# Editing a nanobody against DNA protection during starvation protein

The target is DNA protection during starvation protein from Alphaproteobacteria, a member of a ferritin-like family that shields DNA under stress. The site is a largely helical surface mixing hydrophobic and charged side chains.

Target sequence: MAVALKGLTDNARKTSISELNARLADSIALALAVKQAHWNVKGRNFIAVHELFDALHNNLRADIDIFAERVQQLDGVAVGTAEKVAQGSTLKEYPTDLTKAEDHIRALCERYRDHGEKLRAAIDATDEAGDADTVDIFTAASRSVDKDLWFMESHLE

Starting nanobody: QVQLQESGGGLVQPGGSLRLSCAASGFTFSFPFSSWVRQAPGEGREWVSSINDESGSTYYADSVKGRFTIARDNVKNTLYLLMDSLKSDDTAVYYCARMARLSNGRVDFYWGQGTQVTVSS

Predicted complex (target, then binder):
């Protein structure tokens, strides 16, 4: 049975579902990119970076679940199949031939910056539509992405 | 908020030994993965050693294998680096970096302020 949420207009509900599914697709694509990096990083310093990538994936997986659950709470359909993610994600295709930790970190940072921008745009869209709870969800994800980006960038210094 | 504080650095002659400590304060957390990273003057950061707190597995950069030992005390939330047979090339600021697992299931990263190690005759 779908959950009825009093106090949301139909427009706010539909706007939030659309934004959540868009960022869900991006988050799933990014989580797979992090796993690609995790599996394929090489070099003598890779162990610390290998564990870093696992932690990054853990944080994205939490966001993925939160976005999908909010869609369900809004009486929508969470969309996360491989084909729909490939069609819907706005993130640049992740290279499959990288090995150096530095190259992986740079590629991930680029995509994290793009994801963070899109999360901030989603905050604005859902705020204008009047769904404060979804605004809060995207704000938390935005801060998590920014913190993980900052930590990755410190490894390039 | 977790804060990390390194100590135990100092001036030592080549061949000498030091023990670095990294004490954690703040809310009680688990630290599933912890590392030492160093930065020599004018250079980028260099990973030195890591420990997986859950498995106990330890990892070392080639430049320090056989000379350095990483350890932890999970009761005190303290990470250690035992450094033996120190060389001038080991001169650097040493930072601890720890992943903390939070009560909400997320993992956050923390850096300490660093402790200076100088190996000079």
């Amino acid at each position: 049975m779908a959950v009825a949420l009093k106090g949301l207009t139909d427009n706010a509900r539909k706007t939030s579902i659309s934004e959540l599914n868009a960022r869900l697709a991006d988050s799933i694509a990014l989580a797979l990119a992090v796993k690609q990096a995790h599996w394929n990083v090489k070099g003598r310093n890779f162990i610390a970076v290998h564990e870093l990538f696992d932690a990054l994936h853990n944080n994205l997986r939490a966001d993925i679940d939160i976005f999908a659950e909010r869609v369900q709470q809004l009486d929508g359909v969470a969309v996360g199949t491989a084909e729909k993610v490939a069609q819907g994600s706005t993130l640049k295709e992740y290279p499959t031939d990288l090995t150096k930790a530095e190259d992986h970190i740079r590629a991930l940072c680029e995509r994290y910056r793009d994801h963070g921008e899109k999360l901030r745009a989603a905050i604005d869209a859902t705020d204008e539509a009047g769904d404060a709870d979804t605004v809060d969800i995207f704000t938390a994800a935005s801060r998590s992405v920014d913190k993980d980006l900052w930590f990755m960038e410190s490894h390039l210094e | 908020q977790v804060q990390l504080q390194e100590s135990g650095g100092g001036l030592v002659q080549p061949g000498g030994s030091l023990r670095l400590s990294c004490a954690a304060s703040g809310f009680t957390f688990s630290f599933p993965f912890s590392s030492w990273v160093r930065q020599a003057p004018g250079e980028g950061r260099e990973w030195v050693s890591s420990i997986n707190d859950e498995s106990g597995s330890t990892y070392y950069a080639d430049s320090v294998k056989g000379r350095f030992t990483i350890a932890r005390d999970n009761v005190k939330n303290t990470l250690y680096l035992l450094m033996d047979s120190l060389k001038s090339d080991d001169t650097a600021v040493y930072y601890c970096a720890r992943m903390a697992r939070l009560s909400n299931g997320r993992v956050d990263f923390y850096w300490g302020q660093g402790t200076q190690v100088t190996v000079s005759s």

All structures and outcomes here come from computation, with nothing measured. Residues are numbered sequentially along each chain, without an antibody scheme. Each mutant is built on and compared with the reference, the best design so far.

## Serine in place of Phe29

Carrying serine in place of Phe29, the binder is predicted to bind like the reference. Neither side chain at this CDR1 position keeps steady contact with the target, which may be why the ring is dispensable. The edit is not kept.

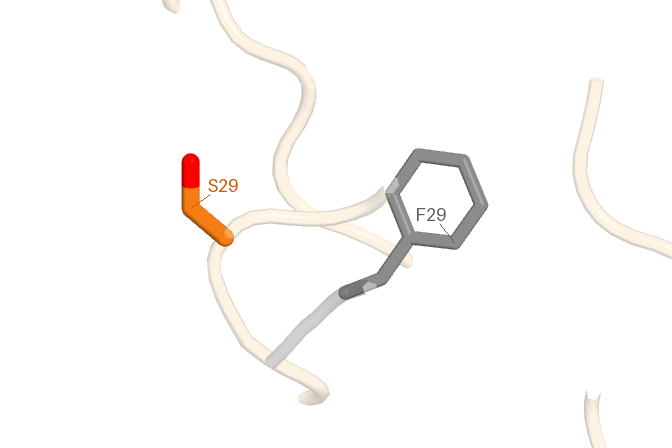
Serine in place of Phe29, with the old side chain gray and the new orange; target residues, blue in close-ups, are too distant to appear. Throughout, dashed lines are the polar contacts of just the one model drawn; the text goes by what most predictions agree on, which may be fewer bonds.

## Aspartate in place of Ser55, tyrosine in place of Arg101

The modelled complex with this pair is likely no different from the reference. Position 55, in CDR2, stays off the target, and position 101, in CDR3, gives up only a glancing touch with target Asn58. New contacts elsewhere, including a hydrogen bond from binder Asn52 to target Glu51, bring no clear benefit, and the reference stands.

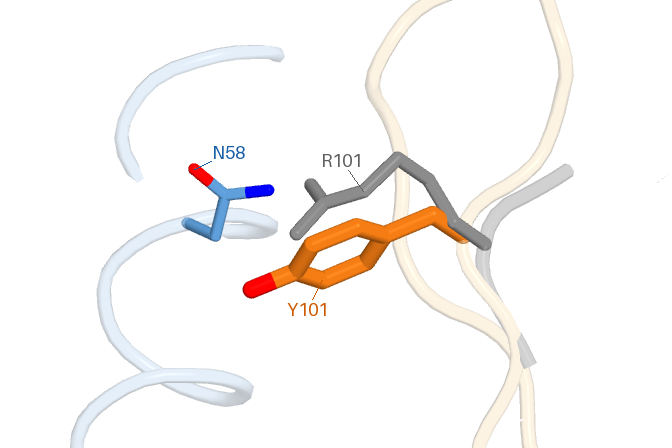
Tyrosine in place of Arg101, beside target Asn58.

## Serine in place of Arg106, leucine in place of Val107

These CDR3 edits in the prediction: probable impairment. In the reference, Arg106 forms a salt bridge with target Asp63 and hydrogen bonds to target Ser144 and the Asn59 backbone. Val107 rests against target Ala55, its backbone hydrogen bonding to Asn59.

The mutant cannot be placed reliably. Serine probably lacks the reach and charge to replace arginine, and leucine may fit poorly, but their effects cannot be separated.

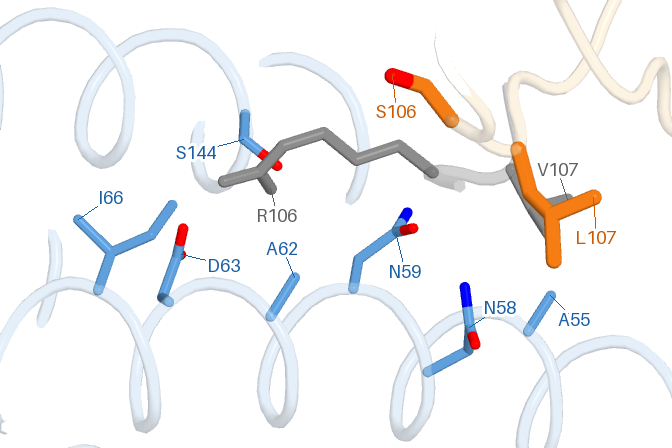
Serine in place of Arg106 and leucine in place of Val107, overlaid on the reference pose near target Ala55, Asn59, Asp63 and Ser144.

## Histidine in place of Phe33, lysine in place of Asp108

With these edits, the binder is expected to bind worse than the reference. Phe33 lies against target Ile47, Ala48 and Glu51, while Asp108 pairs with target Lys147. No dependable pose emerges for the mutant. Histidine is more polar than phenylalanine, and lysine would bring two positive charges together, so either could hurt.

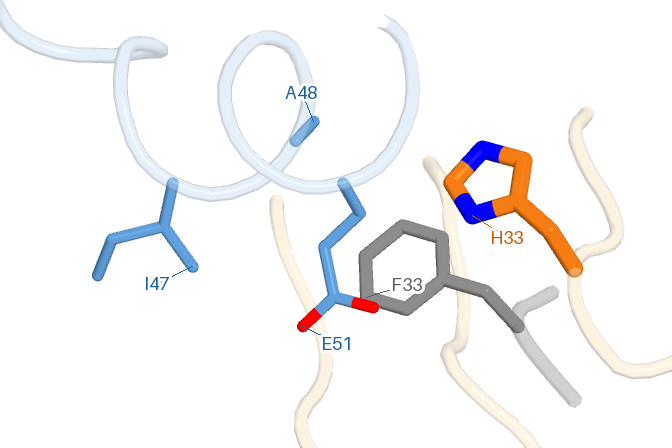
Histidine in place of Phe33, with target Ile47, Ala48 and Glu51.

## Histidine in place of Val107

The computed complex bearing histidine here is likely looser than the reference. Its geometry is uncertain, but this lone edit shows that the position matters. Compact, hydrophobic valine sits against target Ala55, where a larger polar ring may crowd the helix and disturb the backbone hydrogen bond to target Asn59.

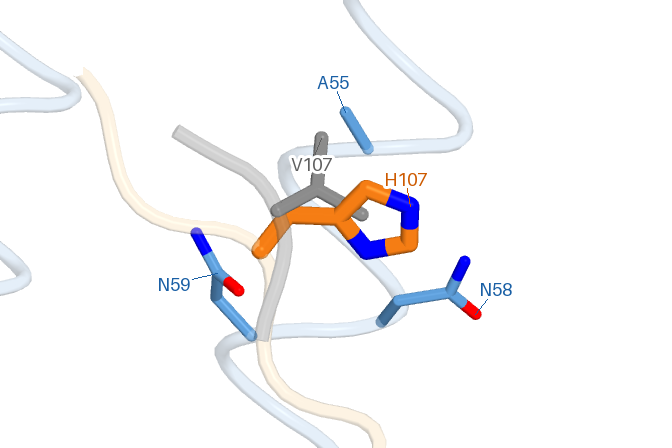
Histidine in place of Val107, with target Ala55, Asn58 and Asn59.

## Isoleucine in place of Arg106, arginine in place of Phe109

The forecast for this pair: probably weaker binding. Phe109 nestles among target Leu52, Ala55, Leu56 and Phe151, a hydrophobic patch where burying a charge should be costly. Isoleucine, meanwhile, cannot make the polar links of the Arg106 side chain. With no trustworthy pose for the mutant, both explanations remain inferences.

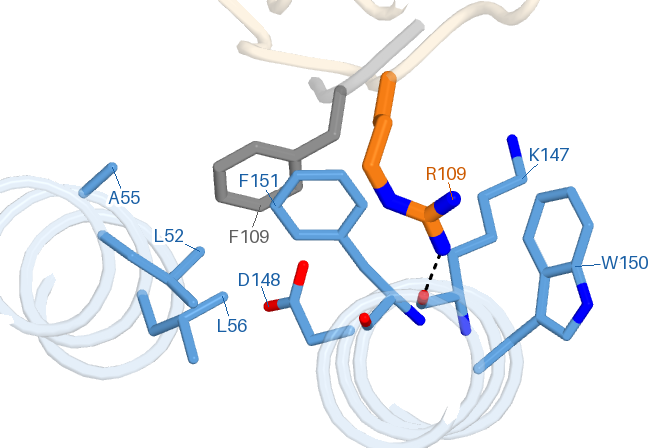
Arginine in place of Phe109, with target residues including Leu52, Ala55, Leu56 and Phe151.

## Arginine in place of Asn52

Carrying arginine in place of Asn52, the binder is predicted to bind better than the reference. The CDR2 asparagine only grazes target Glu51, whereas arginine lies against it and forms a salt bridge. Greater reach and a complementary charge plausibly explain the gain.

CDR3 adjusts too: Arg106 switches its salt bridge from target Asp63 to Asp148, Asp108 meets target Phe151, and Phe109 loses contact with target Leu52 and Ala55. This mutant replaces the starting design as the reference.

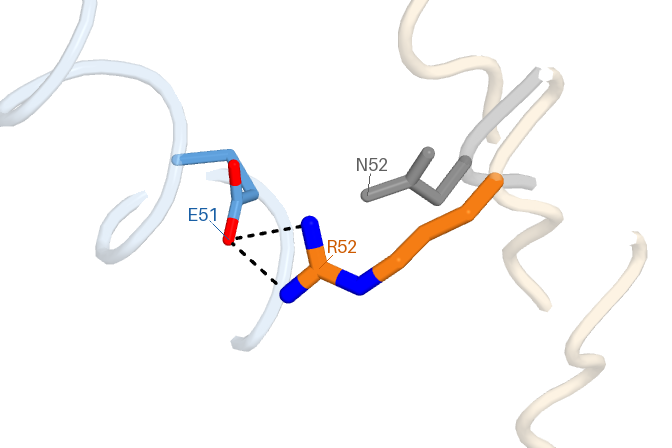
Arginine in place of Asn52, beside target Glu51.

## Serine in place of Phe29, aspartate in place of Glu54

The modelled complex with these edits is likely looser than the new reference. Neither position holds a steady target contact before or after. Elsewhere, binder Trp111 loses a hydrogen bond to target Ser154, while Phe109 regains target Leu52 and Ala55. Such mixed changes do not clearly explain the decline.

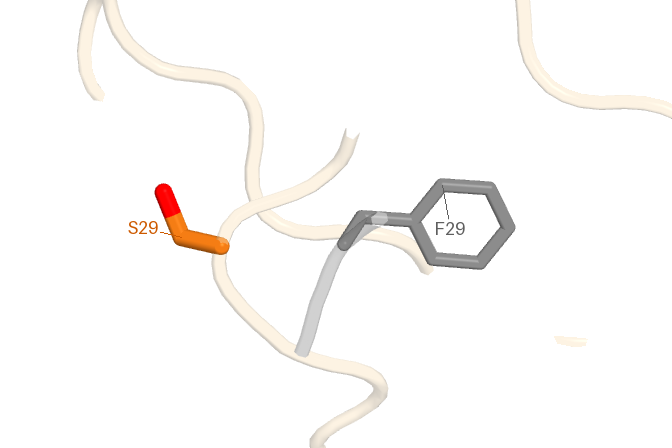
Serine in place of Phe29, with no target residue near enough to show.

## Glycine in place of Phe33, tryptophan in place of Asp108

These edits, as computed: probable severe impairment. Glycine removes the ring that covers target Ile47, Ala48 and Glu51. Tryptophan cannot form the salt bridge to target Lys147 and adds bulk near target Phe151. The mutant has no reliable placement, and damage at either spot could be responsible.

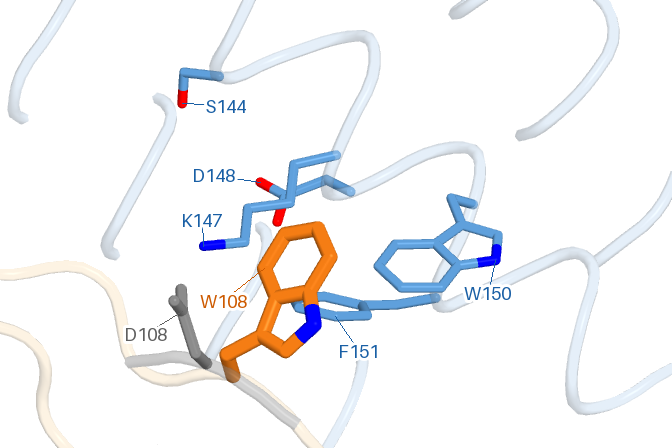
Tryptophan in place of Asp108, overlaid on the reference pose near target Lys147, Asp148, Trp150 and Phe151.

## Glycine in place of Phe29, asparagine in place of Arg52

With this pair, the binder is expected to bind far worse than the reference. Its pose is unresolved, but restoring asparagine removes the charge that pairs with target Glu51. Phe29 has no steady target contact, though glycine there might make CDR1 too flexible and add to the loss.

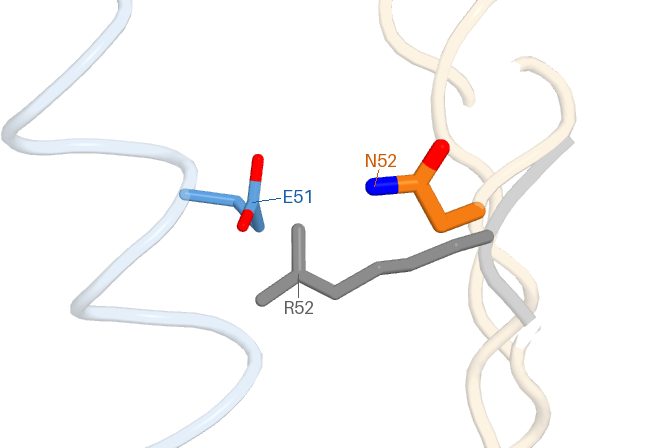
Asparagine in place of Arg52, beside target Glu51.

## Leucine in place of Ser35, asparagine in place of Val107

The predicted complex bearing these edits is likely much looser than the reference, and no convincing arrangement emerges. Ser35 only brushes target Ala48, but leucine may be too large for that space. Asparagine puts a polar amide where valine meets target Ala55. That echoes the result with histidine at 107, although neither edit is isolated here.

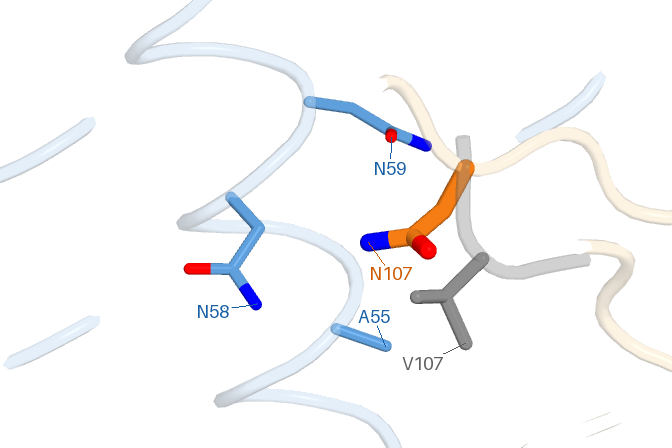
Asparagine in place of Val107, with target Ala55, Asn58 and Asn59.

## Asparagine in place of Arg52, tyrosine in place of Arg101

This combination in the model: probable impairment. The salt bridge to target Glu51 disappears, and neither new side chain holds on to the target. The binder shifts, with Phe33 leaving target Ile47 and Met99 trading target Glu51 for Ala55. This suggests that Arg52 helps position its neighbours.

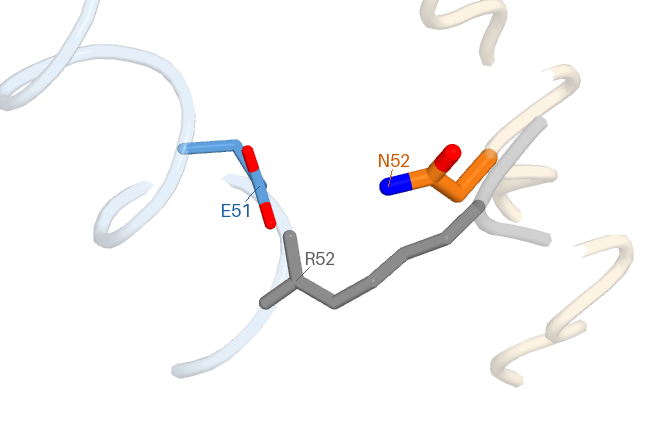
Asparagine in place of Arg52, shown with target Glu51.

## Tyrosine in place of Arg101

Carrying this tyrosine alone, the binder is predicted to bind like the reference. The faint touch on target Asn58 goes, and binder Arg106 returns from target Asp148 to Asp63. The edit is not kept, but its neutrality points to the loss of Arg52 as the previous mutant's problem.

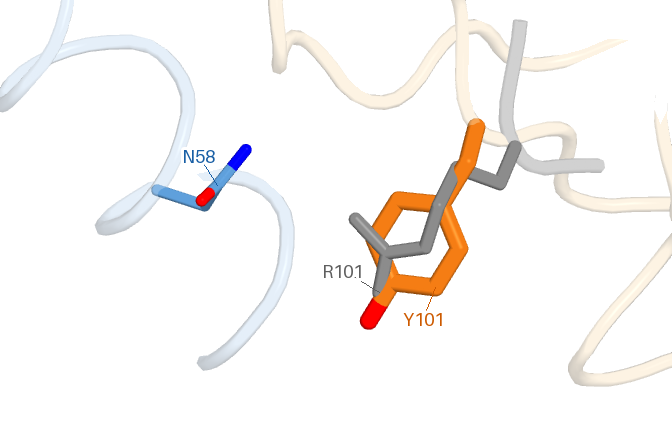
Tyrosine in place of Arg101, near target Asn58.

## Methionine in place of Phe33, leucine in place of Arg101

The computed complex with this pair is likely far looser than the reference, with no well-defined pose. Flexible methionine may cover target Ile47, Ala48 and Glu51 less well than a flat ring. Arg101 hardly reaches target Asn58, but leucine there is never tested alone and may share the blame.

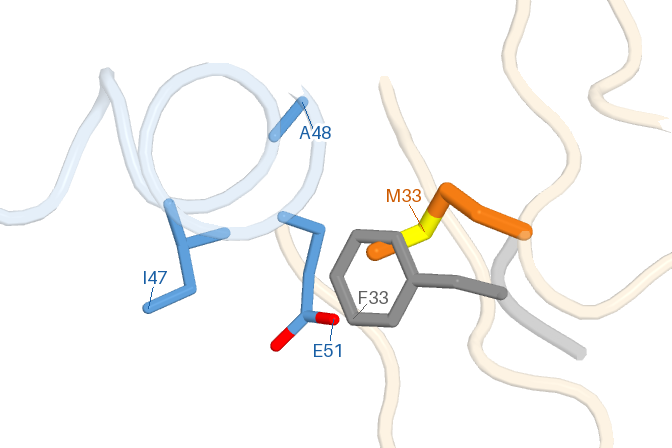
Methionine in place of Phe33, with target Ile47, Ala48 and Glu51.

## Phenylalanine in place of Pro32, tyrosine in place of Arg101

The prediction for these edits: probable large improvement. Pro32 has no steady target contact, and phenylalanine only skims target Glu51. Tyr101 stays off the target, while binder Arg106 engages target Ala62, Asp63 and the Asn59 backbone, just as with tyrosine alone.

Since that single edit is neutral, the gain appears to come from Phe32, at least alongside Tyr101. The contacts do not explain its size; replacing rigid proline may let CDR1 settle more favorably. Both edits are kept.

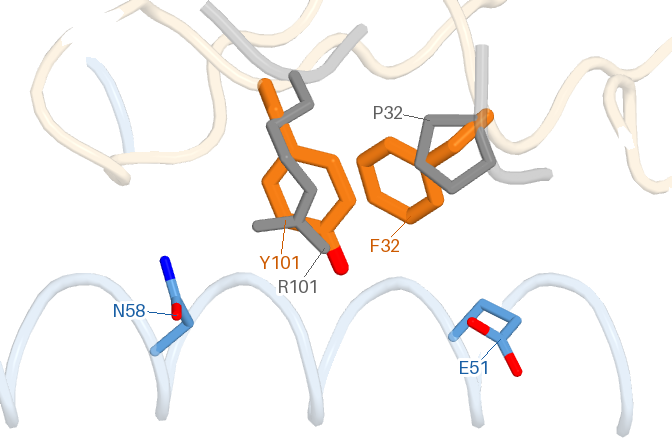
Phenylalanine in place of Pro32 and tyrosine in place of Arg101, with target Glu51 and Asn58.

## What this target wants

The best design combines Phe32, Arg52 and Tyr101. It is predicted to bind far better than the start, with moderate confidence in the modelled interface.

Final nanobody: QVQLQESGGGLVQPGGSLRLSCAASGFTFSFFFSSWVRQAPGEGREWVSSIRDESGSTYYADSVKGRFTIARDNVKNTLYLLMDSLKSDDTAVYYCARMAYLSNGRVDFYWGQGTQVTVSS

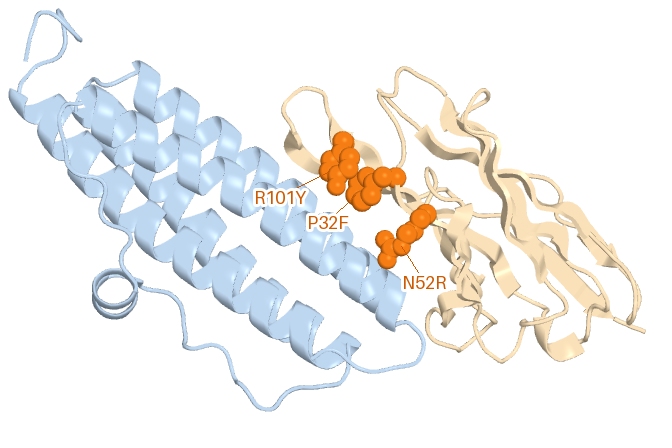
The final complex, with the target pale blue, the binder pale orange and side chains that differ from the start as orange spheres.

The predictions favor a hydrophobic core: binder Phe33 against target Ile47 and Ala48, compact Val107 against Ala55, and Phe109 among Leu52, Ala55, Leu56 and Phe151. The framework extends it, with Trp47 over the target's Arg44 to Ala48 region and Trp111 against target Trp150 and Phe151.

Around that core they favor complementary charges, pairing binder Arg52, Arg106 and Asp108 with target Glu51, Asp63 and Lys147, respectively. They also prefer phenylalanine to proline at binder position 32, despite its slight contact.

On the binder, they argue against returning Arg52 to asparagine or making position 107 polar. Replacing Phe33, Arg106, Asp108 or Phe109 also looks risky, though that evidence comes entirely from paired edits.